# Designing a nanobody against a Chitinophaga tetratricopeptide repeat protein

The surface covered by this nanobody consisted of a loop and neighbouring helices on a tetratricopeptide repeat-containing protein from Chitinophaga. It mixed hydrophobic side chains with polar and charged ones.

Target sequence: MELNLEYNQAIRLLDAGREEEALLLLEKVLLTSIQNNDQVHVVRASVVLGEYFFNIGDGDAAGRHLERAIEAILTDDEAEELDFELNQARELLNNL

Starting nanobody: QVQLQESGGGLVEAGGSLRLSCLGSGLDLSRGGNGWFRQAPGKEREFVASINWGGDYINYADSVKGRFTISRDNAKNTVYLQMSSLKPEDTAVYYCAGIDEDYYQVWGQGTQVTVSS

Computed backbone of the complex, before any changes:
């Protein structure tokens, strides 16, 4: 499965205002990334889901997703690749 | 400040076993993921194993799968690495990793593991 392609499609759906479809696809990306040990997509999907729920005022859901992102133990290369996502997750968690 | 303290390293013969411990002396290990990395002389630090905060998702480097087991005891605020079937190429300084109160990955001081042939 090409998780990057599905992640990008989920982002396009969010940009188009098709939120229910985007959330279902992001949940699929998240579950598949967990099964495949793809920490990059675990973090990416978790941050997008966390930001979505933060913005609609669901702090419990936002916290669950954002905590999953920041608790990930990453290689040095993965942490560098995900620097933006991790900083965003920290910022959102500190504002809950 | 020392937030993570590794112990249990030492000299062991090939084929032997060791258990490393990582105490969260200045950090609550139950609030984030934990992991083990290692660094051999002249090499970059490499991932060995990780466990998420819930304990239900565990990841291993291919080179240690089936030989090493990560676990956590939240009551003791301690993460373990049980190493078996040790090889000379497992010789390294082993570092514990955790997530601090500001959500950054932090490291312990390391414990030396030396596997003789």
């Amino acid at each position: 499965m090409e998780l990057n392609l599905e992640y990008n499609q989920a982002i396009r759906l969010l940009d188009a205002g098709r939120e229910e479809e985007a959330l279902l696809l992001l949940e699929k990306v998240l579950l598949t990334s967990i099964q495949n040990n793809d920490q990059v997509h675990v973090v990416r999907a978790s941050v997008v889901l966390g930001e979505y729920f933060f913005n609609i005022g669901d702090g419990d859901a936002a916290g669950r997703h954002l905590e999953r992102a920041i608790e990930a133990i990453l290689t040095d290369d993965e942490a560098e690749e995900l620097d933006f996502e991790l900083n965003q997750a920290r910022e959102l968690l500190n504002n809950l | 400040q020392v937030q993570l303290q590794e112990s249990g390293g030492g000299l062991v013969e090939a084929g032997g076993s060791l258990r490393l411990s990582c105490l969260g002396s200045g950090l609550d290990l139950s609030r984030g993921g934990n992991g083990w990395f290692r660094q051999a002389p002249g090499k970059e630090r490499e991932f060995v194993a990780s466990i998420n905060w819930g304990g239900d998702y565990i990841n291993y480097a291919d080179s240690v799968k089936g030989r090493f087991t990560i676990s956590r005891d939240n009551a003791k605020n301690t993460v373990y690495l049980q190493m078996s079937s040790l090889k000379p190429e497992d010789t390294a300084v082993y570092y514990c990793a955790g997530i601090d109160e500001d959500y950054y990955q932090v490291w312990g001081q390391g414990t030396q593991v030396t596997v003789s042939s």

Every structure and binding outcome here was computed, and none was measured. Residues are numbered sequentially along each chain, without an antibody numbering scheme.

At the start, the binder's F37, S50, A97, I99 and Q105 surrounded I73 in the target's loop. Binder G33 and W53 hydrogen-bonded to target E71, while the third binding loop, CDR3, reached target I70, R90 and L93. Each design was made from the best so far, called the template, and compared with it.

## Design 1: N34S and Y57W

Compared with the starting template, the binder carrying N34S and Y57W showed a gain in predicted affinity. In CDR2, Y57 had rested against target I34 and N37, whereas the larger tryptophan covered I34, Q39 and V42, plausibly burying more hydrophobic surface. Binder residue 34, in CDR1, only grazed target I73 before and after. Binder W53 also gained contact with target I34 and R68 but lost its backbone hydrogen bond to E71. Both changes entered the template, their separate effects unknown.

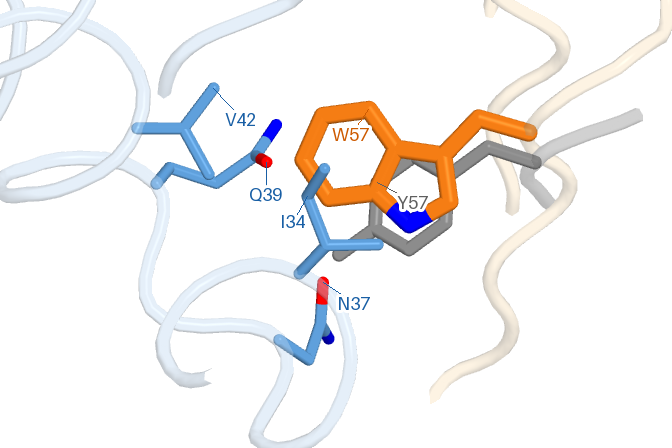
Y57W is shown with target I34, N37, Q39 and V42, with the old side chain gray, the new one orange and target residues blue. In every panel, a dashed line is a polar contact in that particular model; the description keeps to bonds found in a majority of the models.

## Design 2: G32S and N52S

Following G32S and N52S, the binder was predicted to bind more weakly. Serine 32 in CDR1 lost the glycine's faint contact with target E71. Serine 52 in CDR2 settled against E71, which the asparagine had merely brushed. Binder W53 gained a hydrogen bond to E71 but left target I34 and R68, and binder G33 lost its backbone-to-backbone bond with E71. Binder E44 also approached target D77, a potentially repulsive pairing. The template was kept.

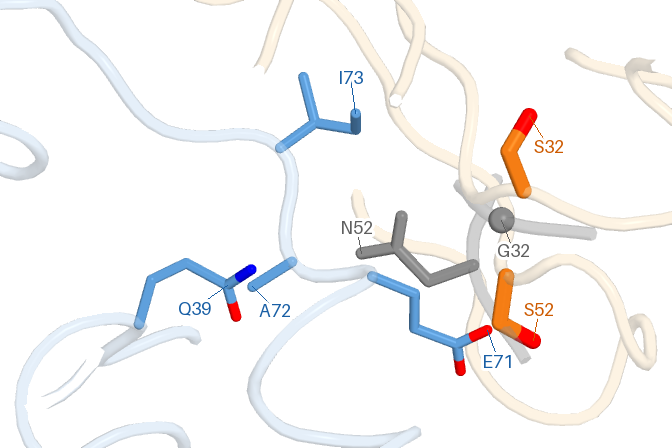
N52S and G32S are shown with target Q39, E71, A72 and I73.

## Design 3: G33R and G98N

The binder was altered by G33R and G98N, and its modelled grip was greatly loosened. G33 in CDR1 had bonded to target E71 through the backbone, and G98 in CDR3 had lain just within reach of target I73. The variant could not be placed reliably. Glycine permits close approach and unusual backbone angles, and either may have mattered.

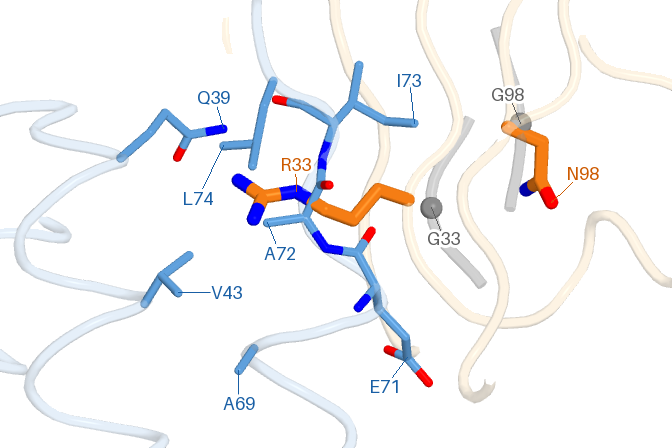
G33R and G98N are laid onto the template's pose near target E71, A72 and I73.

## Design 4: I99N and Y104E

I99N with Y104E gave a much worse predicted binder. In CDR3, I99 had touched target E71 and I73, and Y104 had lain against target R90. Glutamate might seem a natural partner for arginine, but no dependable complex emerged. Losing the hydrophobic isoleucine, the aromatic ring or both could explain this.

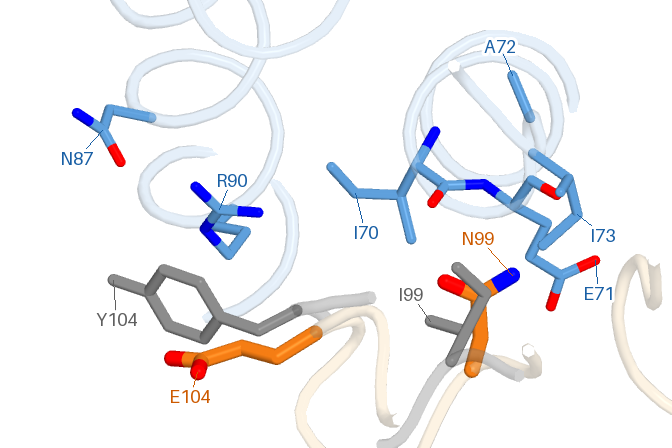
I99N and Y104E are shown with target E71, I73 and R90.

## Design 5: G32Y, W53R and Y103M

The G32Y, W53R and Y103M variant probably bound more strongly, according to the prediction. Where G32 had only skimmed target E71, tyrosine lay against both I70 and E71. In CDR2, R53 gave up the tryptophan's contacts with target I34, V42 and R68, forming instead a salt bridge with E67 and a backbone hydrogen bond to E71. A positive charge suited this acidic patch.

M103 in CDR3 preserved the tyrosine's contacts with target I70, R90 and L93, including the backbone hydrogen bond to R90. Binder G33 still bonded to E71, though no longer backbone to backbone. All three changes were carried into the new template.

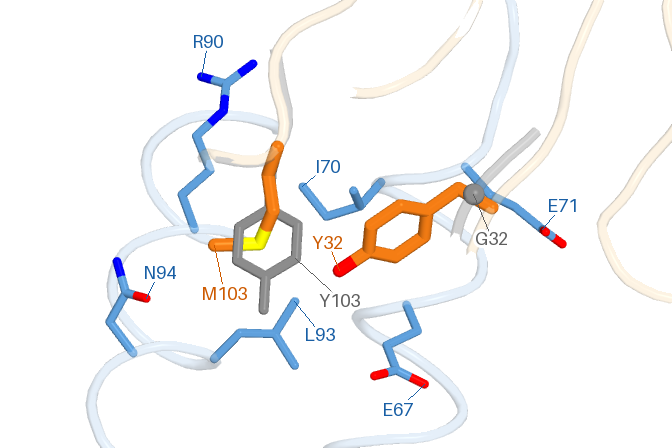
Y103M and G32Y are shown with target I70, E71, R90 and L93.

## Design 6: A97Y, Y104D and Q105V

Relative to the new template, the binder carrying A97Y, Y104D and Q105V showed a large loss of computed affinity. In CDR3, A97 had sat at the edge of target I73, Y104 had met R90, and Q105 had touched I73 while hydrogen-bonding to the L74 backbone. Valine lacks a polar side chain for that bond, and tyrosine may have crowded I73, but the variant's placement was too uncertain to tell.

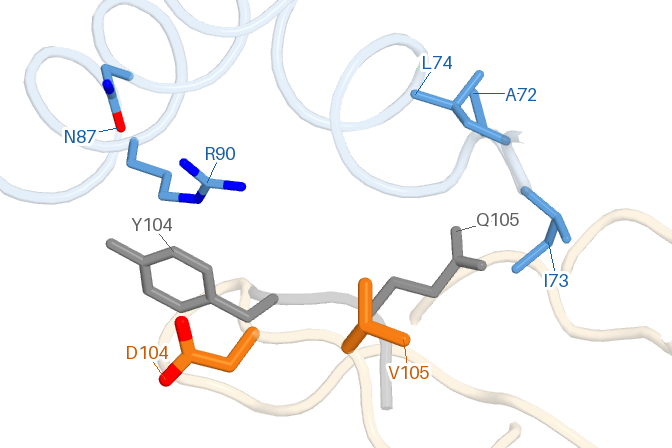
Q105V and Y104D are laid onto the template's pose near target I73, L74 and R90.

## Design 7: G33L and S34R

After G33L and S34R, predicted binding was far weaker. These CDR1 positions had supplied a backbone bond to target E71 and a light touch on I73. No trustworthy arrangement was found, perhaps because two large side chains could not fit so near the target's loop.

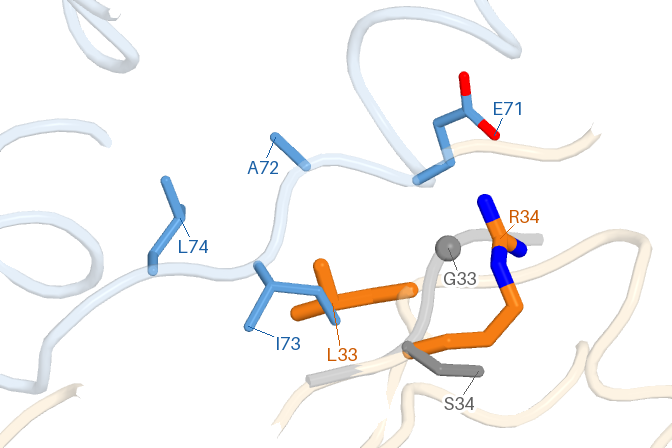
G33L and S34R are laid onto the template's pose near target E71 and I73.

## Design 8: G33N, S50F and R53K

G33N, S50F and R53K sharply loosened the modelled grip. Binder G33 and R53 had bonded to target E71, R53 had also paired with E67, and S50 in CDR2 had touched I73. Lysine preserved the charge, so added bulk at binder positions 33 and 50 was a plausible cause, although no reliable structure supported this.

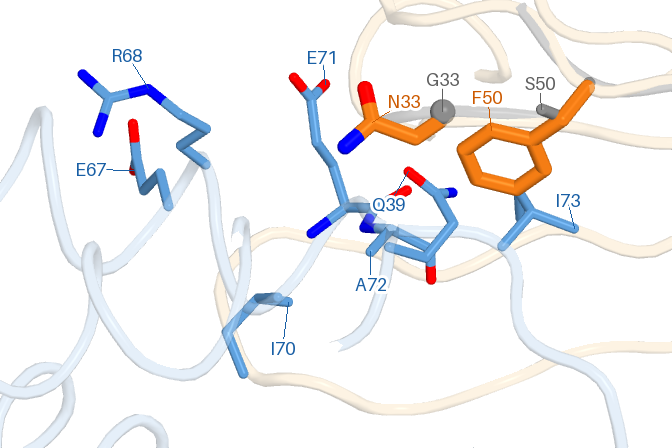
S50F and G33N are laid onto the template's pose near target E71 and I73.

## Design 9: A97F and Q105V

A97F with Q105V made a far poorer binder in the calculation, with no settled placement. As in design 6, a ring replaced the alanine beside target I73, and the glutamine that bonded to target L74 was removed. Binder Y104 remained this time, so the CDR3 pair was enough to cause a large loss.

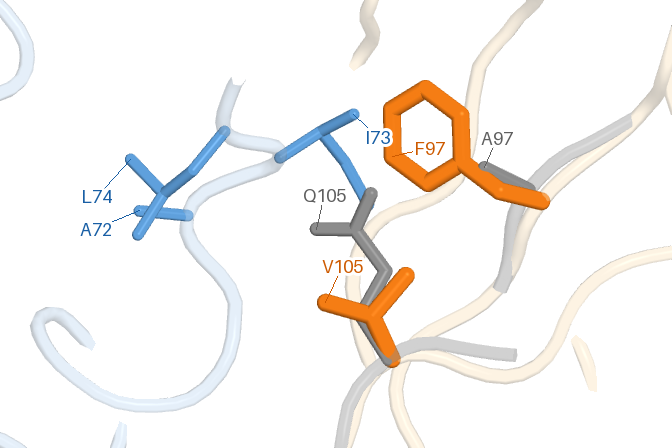
Q105V and A97F are laid onto the template's pose near target I73 and L74.

## Design 10: W57Y and Y104E

The W57Y and Y104E variant was expected to bind much less strongly. Tyrosine 57 reached target I34 but lost the tryptophan's contacts with Q39 and V42. Glutamate 104 scarcely met target R90 and formed no salt bridge. Both sites lost packing, suggesting that broad rings served them better.

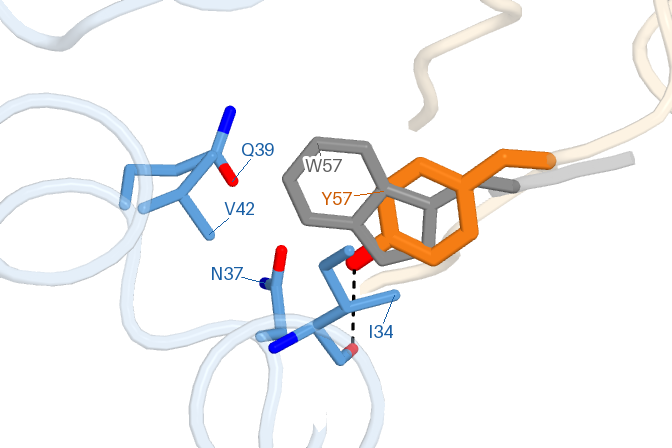
W57Y is shown with target I34, N37, Q39 and V42.

## Design 11: G33N, R53T and Y104K

Against the template, the binder carrying G33N, R53T and Y104K lost much of its predicted affinity and had no clear position on the target. Asparagine replaced the glycine bonded to target E71, threonine could not reproduce the salt bridge to E67, and lysine put a positive charge where tyrosine had met target R90. Any of these could have contributed.

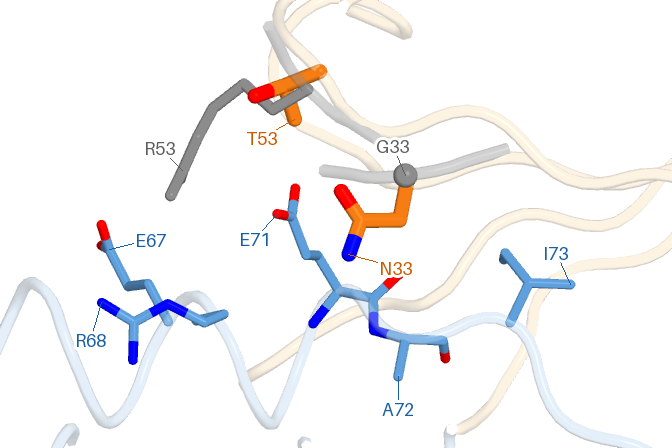
G33N and R53T are laid onto the template's pose near target E67 and E71.

## Design 12: G35M, I99T and M103Y

Following G35M, I99T and M103Y, modelled binding was much weaker, and the complex was uncertain. G35 in CDR1 had grazed target I73, I99 had pressed against it, and M103 had covered target I70, R90 and L93. Tyrosine 103 had fitted earlier templates, so crowding or lost hydrophobic contact around I73 was a reasonable suspicion.

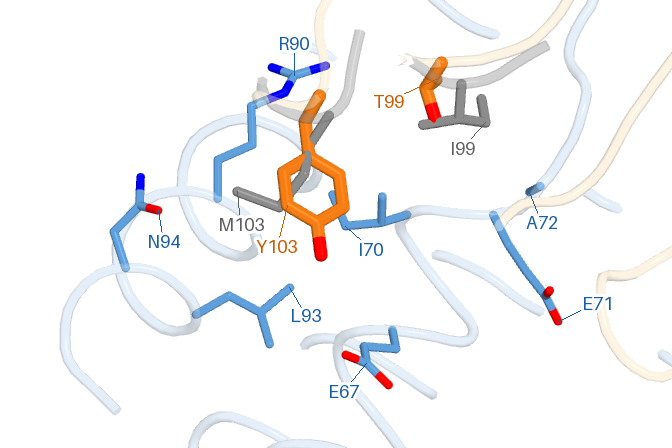
M103Y and I99T are laid onto the template's pose near target I70, E71, R90 and L93.

## Design 13: Y32G and M103Y

The binder was altered by Y32G and M103Y, which greatly weakened its computed hold and left its placement unresolved. These reversions removed the ring lying against target I70 and E71 and restored tyrosine beside R90 and L93. Of the changes from design 5, only W53R remained, so the arginine alone did not account for that gain.

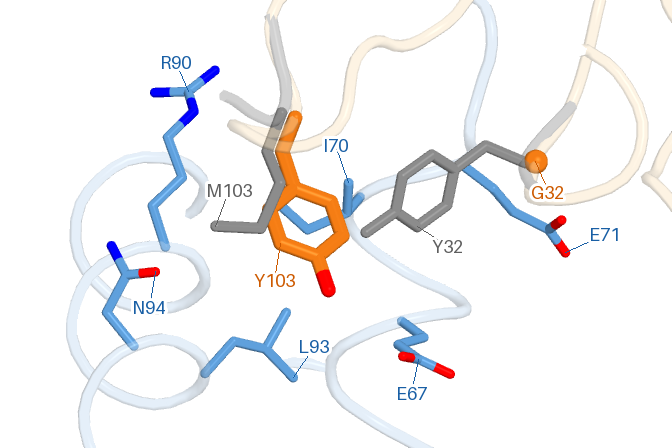
M103Y and Y32G are laid onto the template's pose near target I70, E71, R90 and L93.

## Design 14: Y32F, S34R and R53K

Y32F, S34R and R53K yielded a much worse predicted binder. Yet F32 kept target I70 and E71 and added E67, while K53 retained the salt bridge and backbone bond. Binder R34 made no lasting contact where serine had brushed target I73, and binder Q105 slipped off I73. These modest shifts did not readily explain so large a loss.

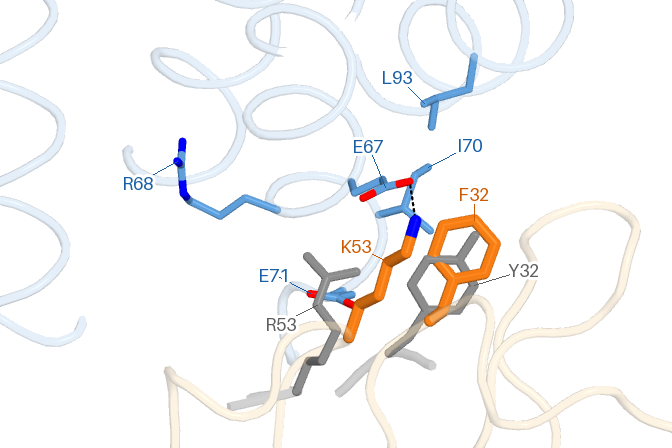
Y32F and R53K are shown with target E67, I70 and E71.

## Design 15: G35N and S50T

The G35N and S50T variant was predicted to bind far less strongly and could not be positioned with confidence. Both original residues had bordered target I73, the glycine only lightly. Even modest enlargement may have left too little room for that isoleucine.

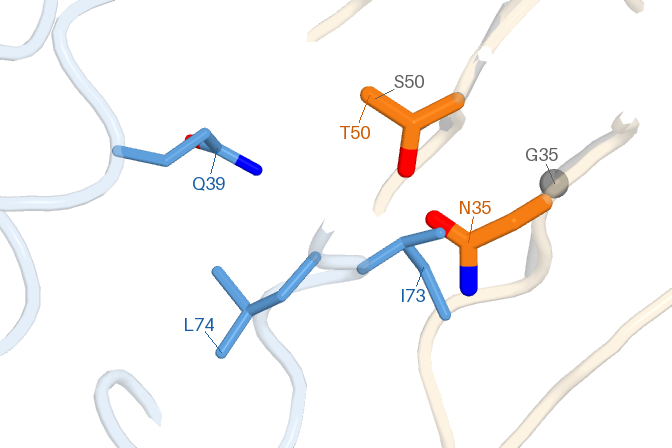
S50T and G35N are laid onto the template's pose near target Q39, I73 and L74.

## Design 16: G35S and W57K

Compared with the template, the binder carrying G35S and W57K showed a steep fall in computed affinity, without a credible docked structure. Serine added bulk near target I73, and a flexible, charged lysine replaced the ring spanning target I34, Q39 and V42, probably a poor match for that largely hydrophobic patch.

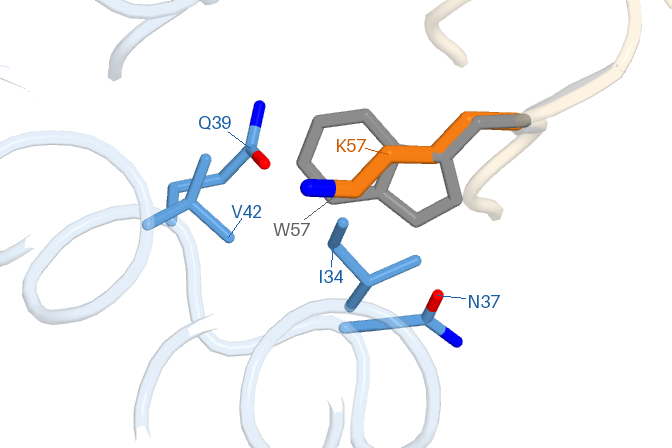
W57K is laid onto the template's pose near target I34, N37, Q39 and V42.

## Design 17: Y32H and G33F

With Y32H and G33F, the binder was expected to bind far more weakly, and its orientation was undetermined. Histidine offered a smaller, more polar ring where tyrosine had met target I70 and E71. Phenylalanine may have obstructed the backbone approach to E71 that glycine allowed.

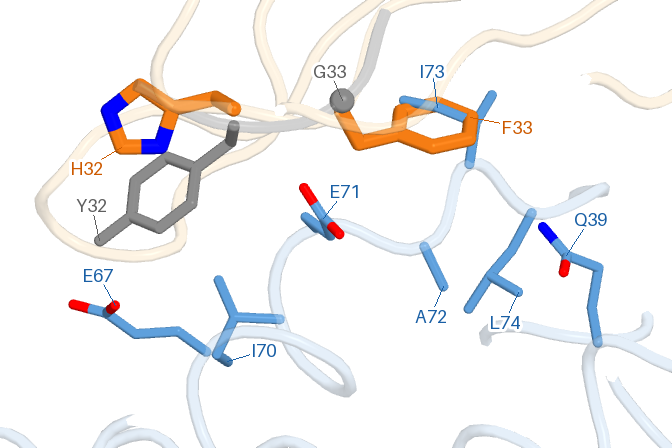
G33F and Y32H are laid onto the template's pose near target I70 and E71.

## What the target favored

Design 5 was the best overall, carrying G32Y, N34S, W53R, W57 in place of tyrosine, and Y103M. Its predicted binding was far better than the starting nanobody's, and its interface was modelled with confidence.

Final nanobody: QVQLQESGGGLVEAGGSLRLSCLGSGLDLSRYGSGWFRQAPGKEREFVASINRGGDWINYADSVKGRFTISRDNAKNTVYLQMSSLKPEDTAVYYCAGIDEDMYQVWGQGTQVTVSS

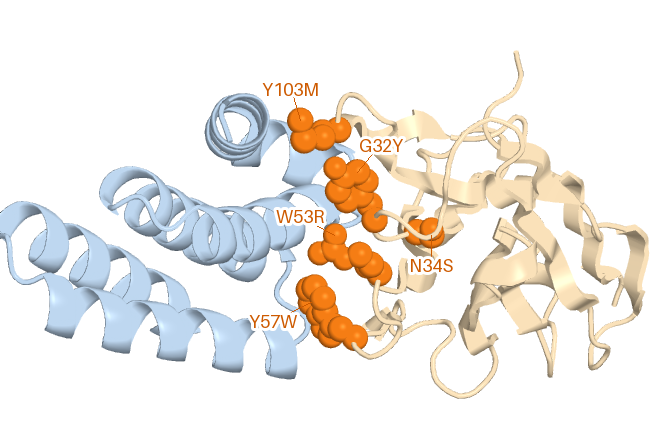
The final complex is shown with the target pale blue, the binder pale orange and side chains that differ from the start as orange spheres.

The predictions favored a close fit around target I73, formed by binder F37, I99 and a small S50, with Q105 also bonding to the target's L74 backbone. Around this centre, they favored tryptophan at binder position 57 over target I34, Q39 and V42, and tyrosine at binder position 32 against target I70 and E71. Binder R53 supplied a positive charge for target E67, in company with Y32 and M103. Hydrophobic M103 and aromatic Y104 covered the target's R90 region.

The predictions argued against replacing binder G33 or G35, enlarging S34, S50 or A97, removing Q105, making I99 polar, or putting a charge at position 104. Because changes always came in groups, these cautions were inferences from combinations. Overall, the models favored small residues close to the target's loop and larger, chemically matched side chains on the surrounding helices.